Antibody variants against Fe2+ transport system protein A

The target is Fe2+ transport system protein A from Methylacidiphilum, a small protein associated with bacterial uptake of ferrous iron. The site is a surface made mostly of strands and loops, and the binder is an antibody Fv.

Target sequence: MTEEKKGRAERKTAISLAEAGIGSIFYVHSIEGSAVECHRLRELGFCEKAEVVKLAHGAMTVCLVCGSKLGLNKGLAKRIFVTSAKKDSAL

Starting design: VH: QVQLVQSGAEVKKPGASVKVSCKASGYTFTNYILNWMRQAPGQGLEWMGWIVPRYNEKTYADKFQGRVTFTLDTSISTAYMELSRLRSDDTAVYYCARTGPPEYGGALAYWGQGTLVTVSS VL: DVVMTQSPLSLPVTLGQPASISCRSSQSLLAEDGKNALHWYLQKPGQSPQLLIYLASNRASGVPDRFSGSGSGTDFTLKISRVEAEDVGVYYCMQTFGEKYTFGQGTKLEIK

Predicted starting complex, target first:
């Protein structure tokens, strides 16, 4: 309930990490959940603007964040919202 | 236009090493995973591994673990694949490829032209 | 490793007729988001592979609509509704479900 109301325009372009594709850099936009859950996700590296890349399109979300490889179940991956590298492509 | 341009053909003796380059253009080099594959004459495609340029993070196929090394020079948008202790059955065309847009789920949308490496005594 | 098995390995086809290629995986490729991490490539003679179908059923940009992909879980099919001369080459399926990707053995399509 702490980060869920971040800018409606920005949220319109964000997708959950569970839905994000493989192979390019995403940026953490926001996270959803209780204050305790959000704190834990931030300790894992999911702070605003952190760089994330998904490595596999499988049963778990396997990603790199803050130099660490993590496996997240669907429930956790759905609470992390990211924006695509599209806005920061070579343009 | 995304382009991947690889180095030229090489002839090596058994026991030597080879280093194939893959120069990228038309996109931000550090934003996408690069993959390496090979194809022996008359045979199928074989995945060798990938590298994440942003983190310099690599995964190698089990078959090549211990003999292959992926490296980068981000200042010139170039990736390298080095294969050591070459054997005659390492004769193949070696390819680099970039993943497509992330919604493509890791599909390899852009391929280099291939580099023939011939290993003969 | 996920093993990908294609059949047939050799596919002679009469020009203008349909063709169908099967790909089976040793484990389900159905991801948690409901998408199958299975892709199809064509390698024409003397060329690098080119992407045809991504995520089981989506045509890549510029791929003719006579190519279609279907299937889910462990069984996948690539179909060509009417084979043209330019369709000659070797077709590969590939999985990106795991962190270590794998290709099928290839299916060589030839005009008889």
């Amino acid at each position: 309930m702490t980060e869920e109301k971040k800018g409606r325009a920005e949220r319109k372009t964000a997708i959950s990490l569970a839905e994000a594709g493989i192979g390019s850099i995403f940026y953490v936009h926001s996270i959803e959940g209780s204050a305790v859950e959000c704190h834990r996700l931030r300790e894992l590296g999911f702070c605003e603007k952190a760089e994330v890349v998904k490595l596999a399109h499988g049963a778990m979300t396997v990603c790199l964040v803050c130099g660490s490889k993590l496996g997240l179940n669907k429930g956790l991956a759905k609470r992390i919202f990211v924006t695509s590298a599209k806005k920061d492509s070579a343009l | 236009q995304v382009q991947l341009v690889q180095s030229g053909a090489e002839v090596k003796k058994p026991g030597a090493s080879v280093k194939v380059s893959c120069k990228a253009s038309g996109y931000t080099f550090t934003n996408y995973i690069l993959n390496w594959m090979r194809q022996a004459p008359g045979q199928g495609l074989e995945w060798m591994g990938w590298i994440v340029p942003r983190y310099n993070e690599k995964t190698y196929a089990d078959k090549f673990q211990g003999r292959v090394t992926f490296t980068l020079d981000t200042s010139i948008s170039t990736a390298y694949m080095e294969l050591s202790r070459l054997r005659s059955d390492d004769t193949a065309v070696y390819y680099c490829a970039r993943t497509g847009p992330p919604e493509y789920g890791g599909a390899l949308a852009y391929w280099g032209q291939g580099t023939l490496v011939t290993v003969s005594s | 490793d996920v093993v990908m098995t294609q059949s047939p390995l050799s596919l002679p086809v009469t020009l203008g007729q349909p063709a169908s290629i099967s790909c089976r995986s040793s484990q389900s490729l159905l991801a948690e988001d409901g998408k199958n991490a299975l892709h199809w490539y064509l390698q024409k003679p003397g060329q690098s592979p080119q992407l045809l179908i991504y995520l089981a059923s989506n045509r890549a940009s510029g791929v003719p609509d006579r190519f279609s992909g279907s299937g889910s879980g462990t069984d996948f099919t690539l179909k060509i509704s009417r084979v043209e001369a330019e369709d000659v080459g070797v077709y590969y399926c590939m999985q990106t479900f795991g962190e270590k990707y794998t290709f099928g053995q290839g299916t060589k399509l030839e005009i008889k």

Every structure and binding outcome described here is a computational prediction, not a measurement. Numbering is sequential along each chain and follows no antibody scheme. Binder residues are marked heavy-chain or light-chain, and unmarked residues are the target's. Each design is made from and compared with the template, the best design so far, which is initially the starting design.

1. Can light-chain A31->S, where alanine rests against target H57 and G58 from CDR-L1, be regarded as beneficial? No, it is predicted to be inconsequential. Serine keeps the H57 contact and lets go of G58, so that second contact seems dispensable.

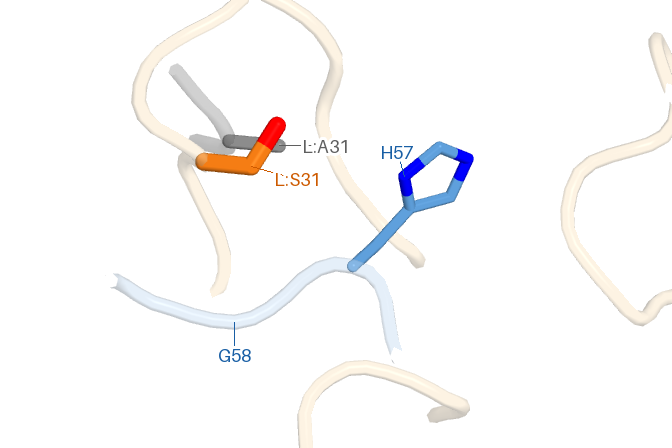
Light-chain A31->S is shown by target H57 and G58, with the old side chain gray, the new one orange and target residues blue. Dashes in these pictures mark polar contacts in a single prediction; a bond that most other predictions lack is treated as absent in the text.

2. If heavy-chain T30->S were made in CDR-H1, where threonine only grazes I25, would binding suffer? No, predicted binding holds steady. Serine is just as peripheral, so the lost methyl probably does little. Elsewhere, light-chain F97 gains a backbone hydrogen bond with H57.

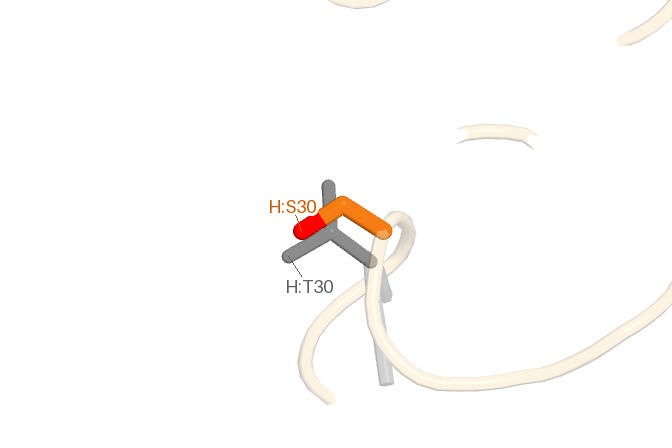
Heavy-chain T30->S is shown, with no target residue near enough to draw.

3. Do heavy-chain Y55->R and light-chain F97->R together make the binder stickier? The CDR-H2 tyrosine hydrogen-bonds to the E51 backbone and lies against V53, L64 and G67, while the CDR-L3 phenylalanine covers H57, G58 and A59. No, the pair is predicted to make it less sticky, and is dropped. The binder cannot be placed reliably, so its new contacts are unknown. Flexible, charged arginines may be poor substitutes for these rings, but neither edit can be blamed alone.

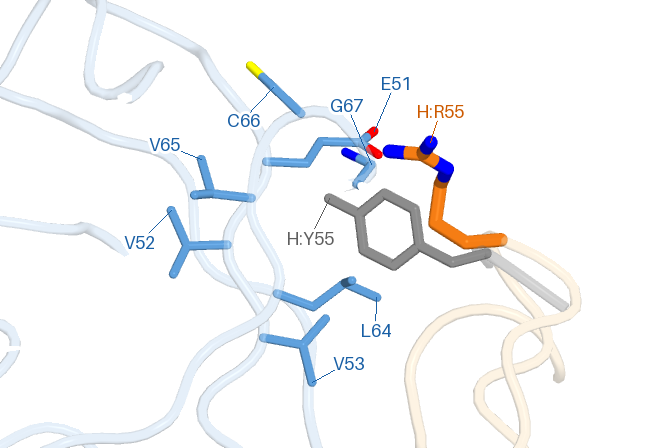
Heavy-chain Y55->R is shown among target E51 to V53 and L64 to G67.

4. Is binding impaired by heavy-chain E103->H, at a CDR-H3 glutamate that just brushes G21? No, it is preserved in the model. Histidine finds no lasting partner, suggesting little role for this side chain. Heavy-chain N31 gains a hydrogen bond to D88 and light-chain D33 meets H57, without evident benefit.

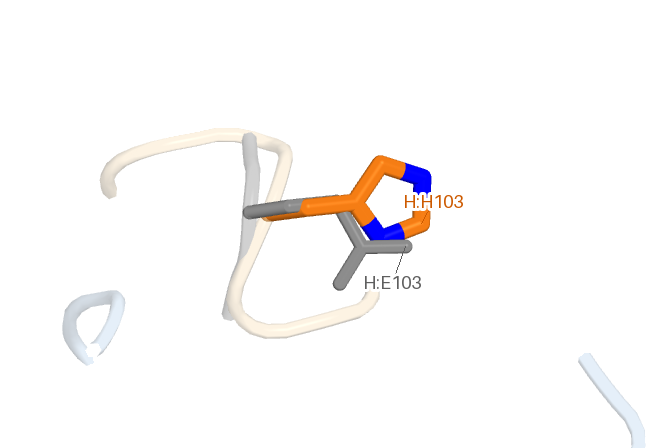
Heavy-chain E103->H appears with no target residue close enough to show.

5. Does engagement benefit from heavy-chain T99->N, where threonine leans on G23 from CDR-H3? No, the computed effect is negligible. Asparagine, also small and polar, makes the same contact.

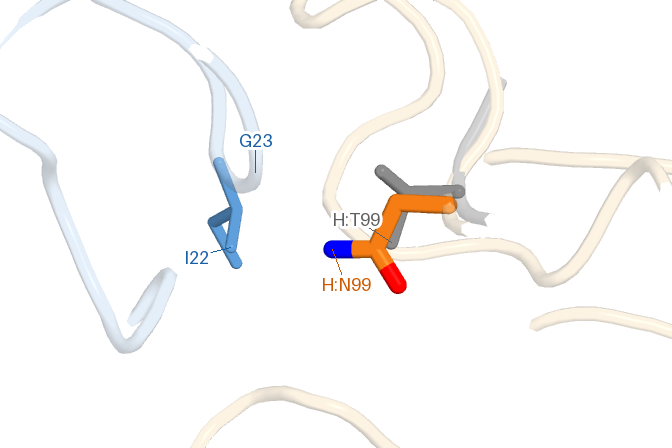
Heavy-chain T99->N is shown beside target I22 and G23.

6. Would binding suffer if heavy-chain Y32->H replaced the CDR-H1 tyrosine lying against S24? No, it is expected to hold steady. Histidine hydrogen-bonds to S24, perhaps an even trade for the lost packing, and light-chain E99 settles against K69.

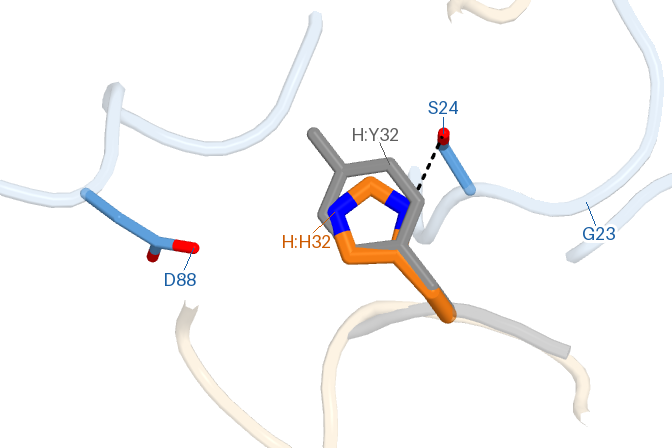
Heavy-chain Y32->H is shown with target G23, S24 and D88.

7. Does light-chain K35->R, at a CDR-L1 lysine that skims H57, make the binder stickier? No, it is modelled as about equally sticky. Arginine hydrogen-bonds to the E19 backbone but also approaches the positive K54, and the repulsion may cancel the gain.

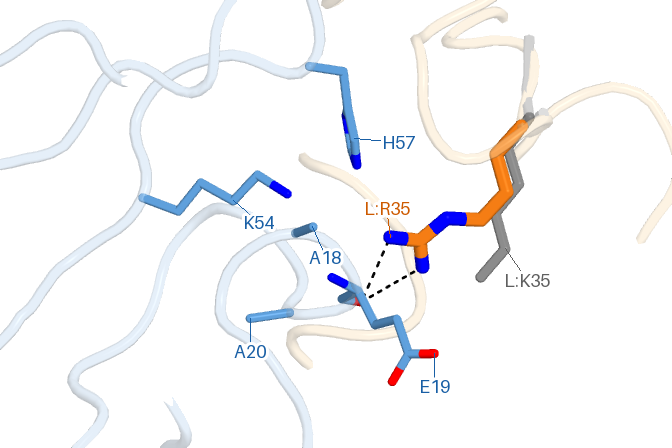
Light-chain K35->R is shown near target A18 to A20, K54 and H57.

8. Is binding impaired by heavy-chain I33->V combined with light-chain T96->I? The CDR-H1 isoleucine touches G23 and V53 and shares a backbone hydrogen bond with G23, while the CDR-L3 threonine shares one with H57. No, predicted binding is preserved. Valine holds G23 as before but misses V53, and the new light-chain isoleucine only brushes I22 and H57. A backbone bond with I22 passes from heavy-chain P102 to heavy-chain G106, the proline leaves G21, and light-chain E99 leaves V62. The interface appears to absorb the pair by rearranging.

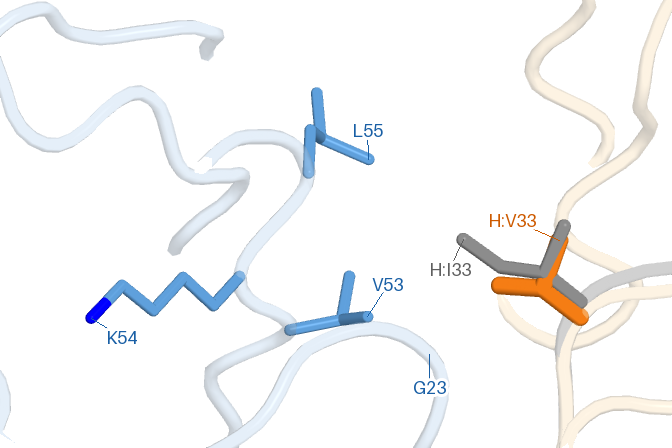
Heavy-chain I33->V is shown with target G23 and V53 to L55.

9. Can heavy-chain G105->D, at a CDR-H3 glycine that hardly reaches I22 and H57, be regarded as beneficial? Yes, the predicted benefit is large, and this design becomes the template. Aspartate sits against G21 and hydrogen-bonds to both H57 and the I22 backbone. Its carboxylate, a good hydrogen-bond acceptor, thus bridges two target loops where glycine offers no side chain.

Around it, heavy-chain G106 takes over the I22 backbone bond from heavy-chain P102, which also leaves G21. Light-chain K35 bonds to the E19 backbone, and light-chain F97 to the H57 backbone. Similar bonds arise without benefit in designs 2, 7 and 8, so the aspartate's own contacts are the likelier cause.

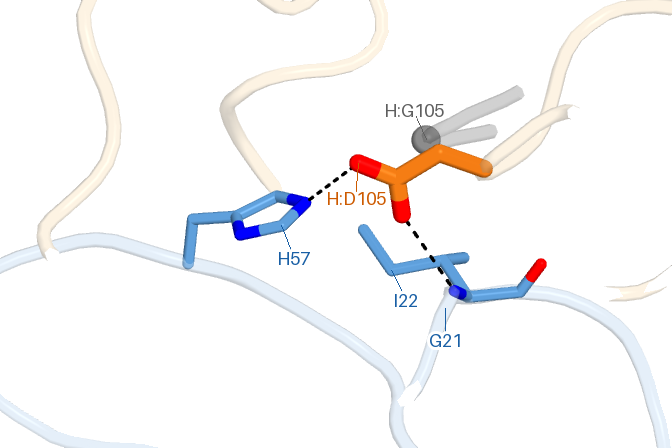
Heavy-chain G105->D is shown with target G21, I22 and H57.

10. If heavy-chain E57->K reversed the charge of a CDR-H2 glutamate that touches L64 and now forms a salt bridge with K69, would binding suffer? No, it holds steady in the prediction. Lysine loses the bridge but still touches L64, suggesting that the charge pairing adds little. Meanwhile heavy-chain Y55 trades its V53 contact for a hydrogen bond to E51, and heavy-chain D105 presses against H57.

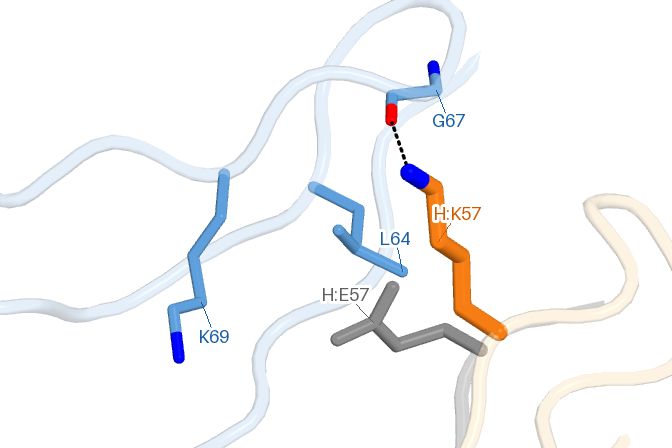
Heavy-chain E57->K is shown near target L64, G67 and K69.

11. Is the binder stickier with light-chain E32->D, which shortens a CDR-L1 glutamate that touches K74 and bonds to it through its own backbone? No, it is computed to be about as sticky. Aspartate keeps the contact without the hydrogen bond, which therefore seems unimportant.

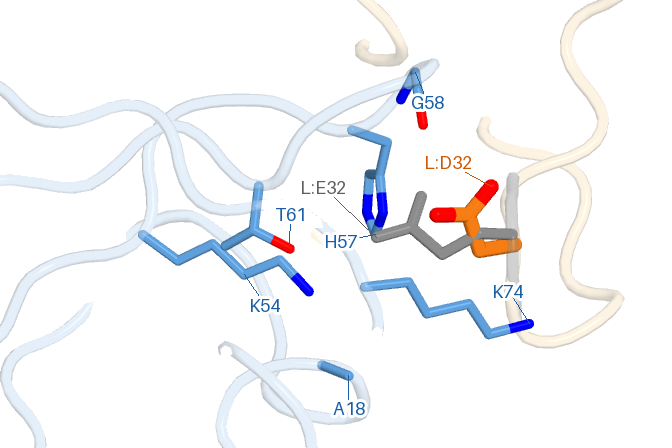
Light-chain E32->D is shown among target residues including K54, H57, G58 and K74.

12. Is binding impaired by heavy-chain E57->D, shortening the glutamate that meets L64 and pairs with K69? No, it is predicted to be preserved. Aspartate retains both interactions. Since lysine also serves, this position seems tolerant in length and charge.

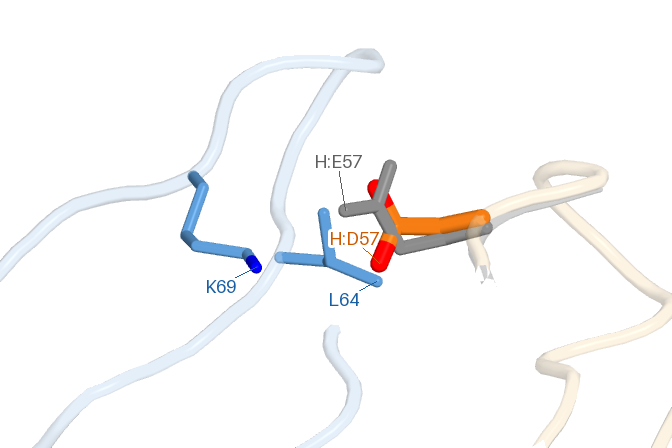
Heavy-chain E57->D is shown beside target L64 and K69.

13. Is light-chain A37->I beneficial, at a CDR-L1 alanine with no consistent target contact in the template? Yes, predicted binding improves, and the edit joins heavy-chain G105->D in the template. Isoleucine reaches H57, probably filling space beside the histidine that alanine leaves open.

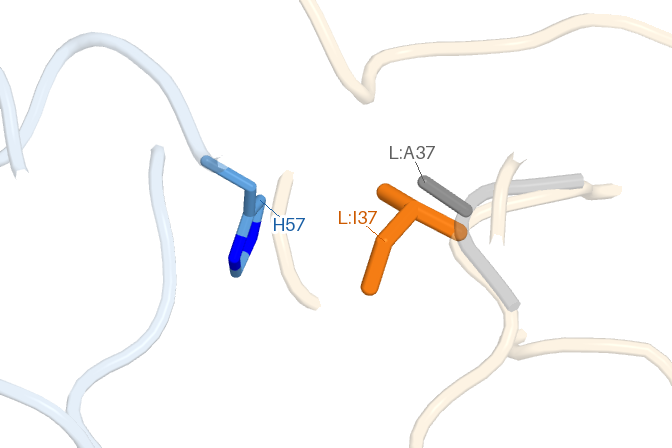
Light-chain A37->I is shown with target H57.

14. Would binding suffer if light-chain Y101->F removed the hydroxyl from a CDR-L3 tyrosine that now only grazes I22? No, modelled binding stays level. Phenylalanine lies more firmly against I22, a sensible nonpolar match that apparently adds too little to matter.

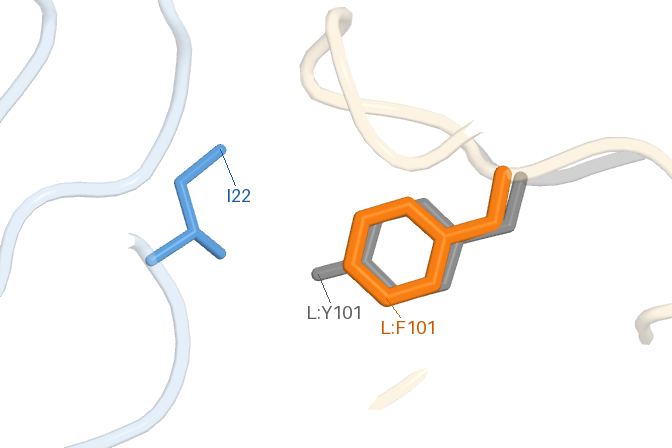
Light-chain Y101->F is shown next to target I22.

15. Do heavy-chain T99->M and light-chain D33->N make the binder stickier? The threonine touches G23 and now hydrogen-bonds to its backbone, while the CDR-L1 aspartate lightly brushes A18 and E19. Yes, it is predicted to be stickier, and both edits enter the template. Methionine gives up the hydrogen bond but spans I22 and G23. Asparagine rests on E19 and bonds to its backbone.

Elsewhere, heavy-chain P102 gains contact with G21 and S24, light-chain E32 leaves K74 for a salt bridge with K54, and light-chain K35 loses its E19 bond. Added nonpolar contact and the removal of a negative charge near E19 are both plausible reasons, but neither edit is tested alone.

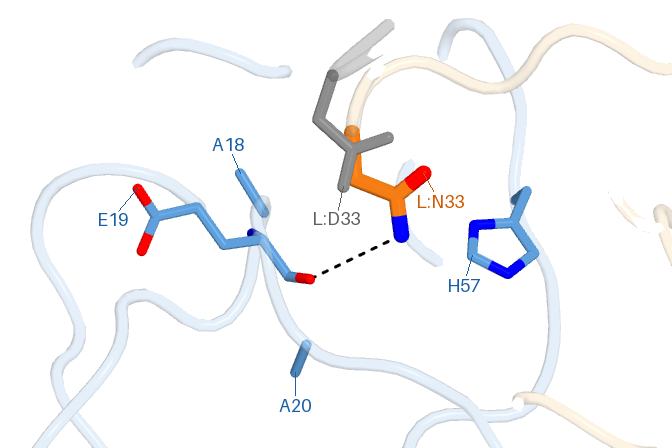
Light-chain D33->N is shown with target A18, E19, A20 and H57.

16. Is binding impaired by light-chain Y101->S, which removes a ring in faint contact with I22 and L55? No, computed binding is preserved. Serine has no stable contact, while heavy-chain W50 meets I22 and heavy-chain E57 pairs with K69. With tyrosine, phenylalanine and serine faring alike, the ring appears optional.

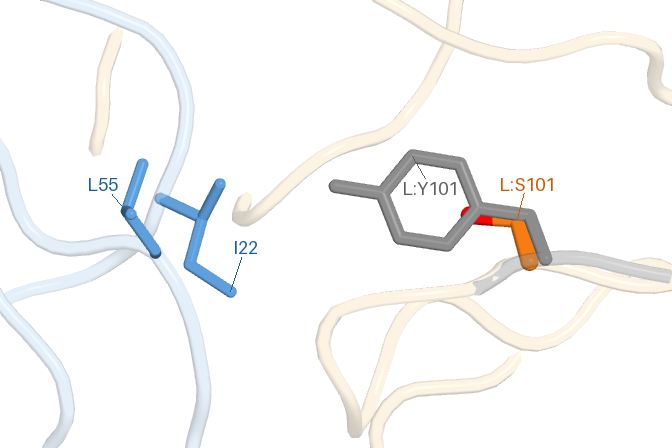
Light-chain Y101->S is shown near target I22 and L55.

17. Can heavy-chain P102->E, at a CDR-H3 proline nestled against G21, S24 and F26, be regarded as beneficial? No, it makes little predicted difference. Glutamate keeps G21 and F26 and hydrogen-bonds to the G21 backbone, which may offset losing S24 and proline's rigidity.

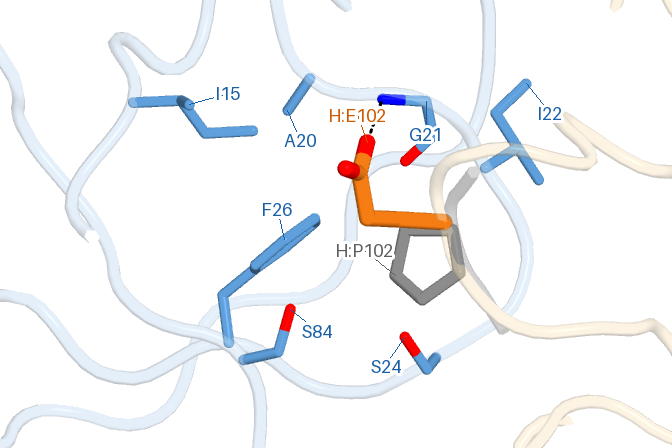
Heavy-chain P102->E is shown among target residues including G21, I22, S24 and F26.

The best overall is design 15, which carries heavy-chain T99->M and G105->D with light-chain D33->N and A37->I. It is predicted to bind far better than the starting design, and its interface is modelled with confidence.

Final sequence: VH: QVQLVQSGAEVKKPGASVKVSCKASGYTFTNYILNWMRQAPGQGLEWMGWIVPRYNEKTYADKFQGRVTFTLDTSISTAYMELSRLRSDDTAVYYCARMGPPEYDGALAYWGQGTLVTVSS VL: DVVMTQSPLSLPVTLGQPASISCRSSQSLLAENGKNILHWYLQKPGQSPQLLIYLASNRASGVPDRFSGSGSGTDFTLKISRVEAEDVGVYYCMQTFGEKYTFGQGTKLEIK

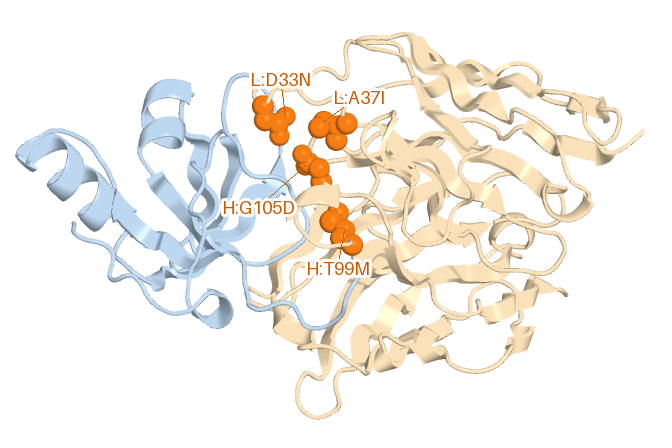
The whole final complex is shown with the target pale blue, the binder pale orange and side chains that differ from the start as orange spheres.

What does this target want from a binder? The predictions favor holding its E19 to G23 loop and its H57 loop together. Above all they favor aspartate at heavy-chain 105, to hydrogen-bond with both, followed by a larger nonpolar side chain, isoleucine, at light-chain 37 against H57. As a pair, they also favor methionine at heavy-chain 99 over I22 and G23 and a neutral amide at light-chain 33 beside E19.

In the final model, the backbones of heavy-chain N31, I33 and G106 bond to target I25, G23 and I22, respectively. Heavy-chain W50, V52 and Y55 cover the nonpolar patch of target V53, L55 and L64, and light-chain F97 lies over H57 and G58. Salt bridges join heavy-chain R54 to target E51, light-chain E32 to target K54, and light-chain E99 to target K69.

The predictions argue against replacing the aromatics at heavy-chain 55 and light-chain 97 with arginines together. They show little preference among the residues tried at heavy-chain 30, 57 and 103 or light-chain 101, and they caution against assuming that any added hydrogen bond will strengthen binding.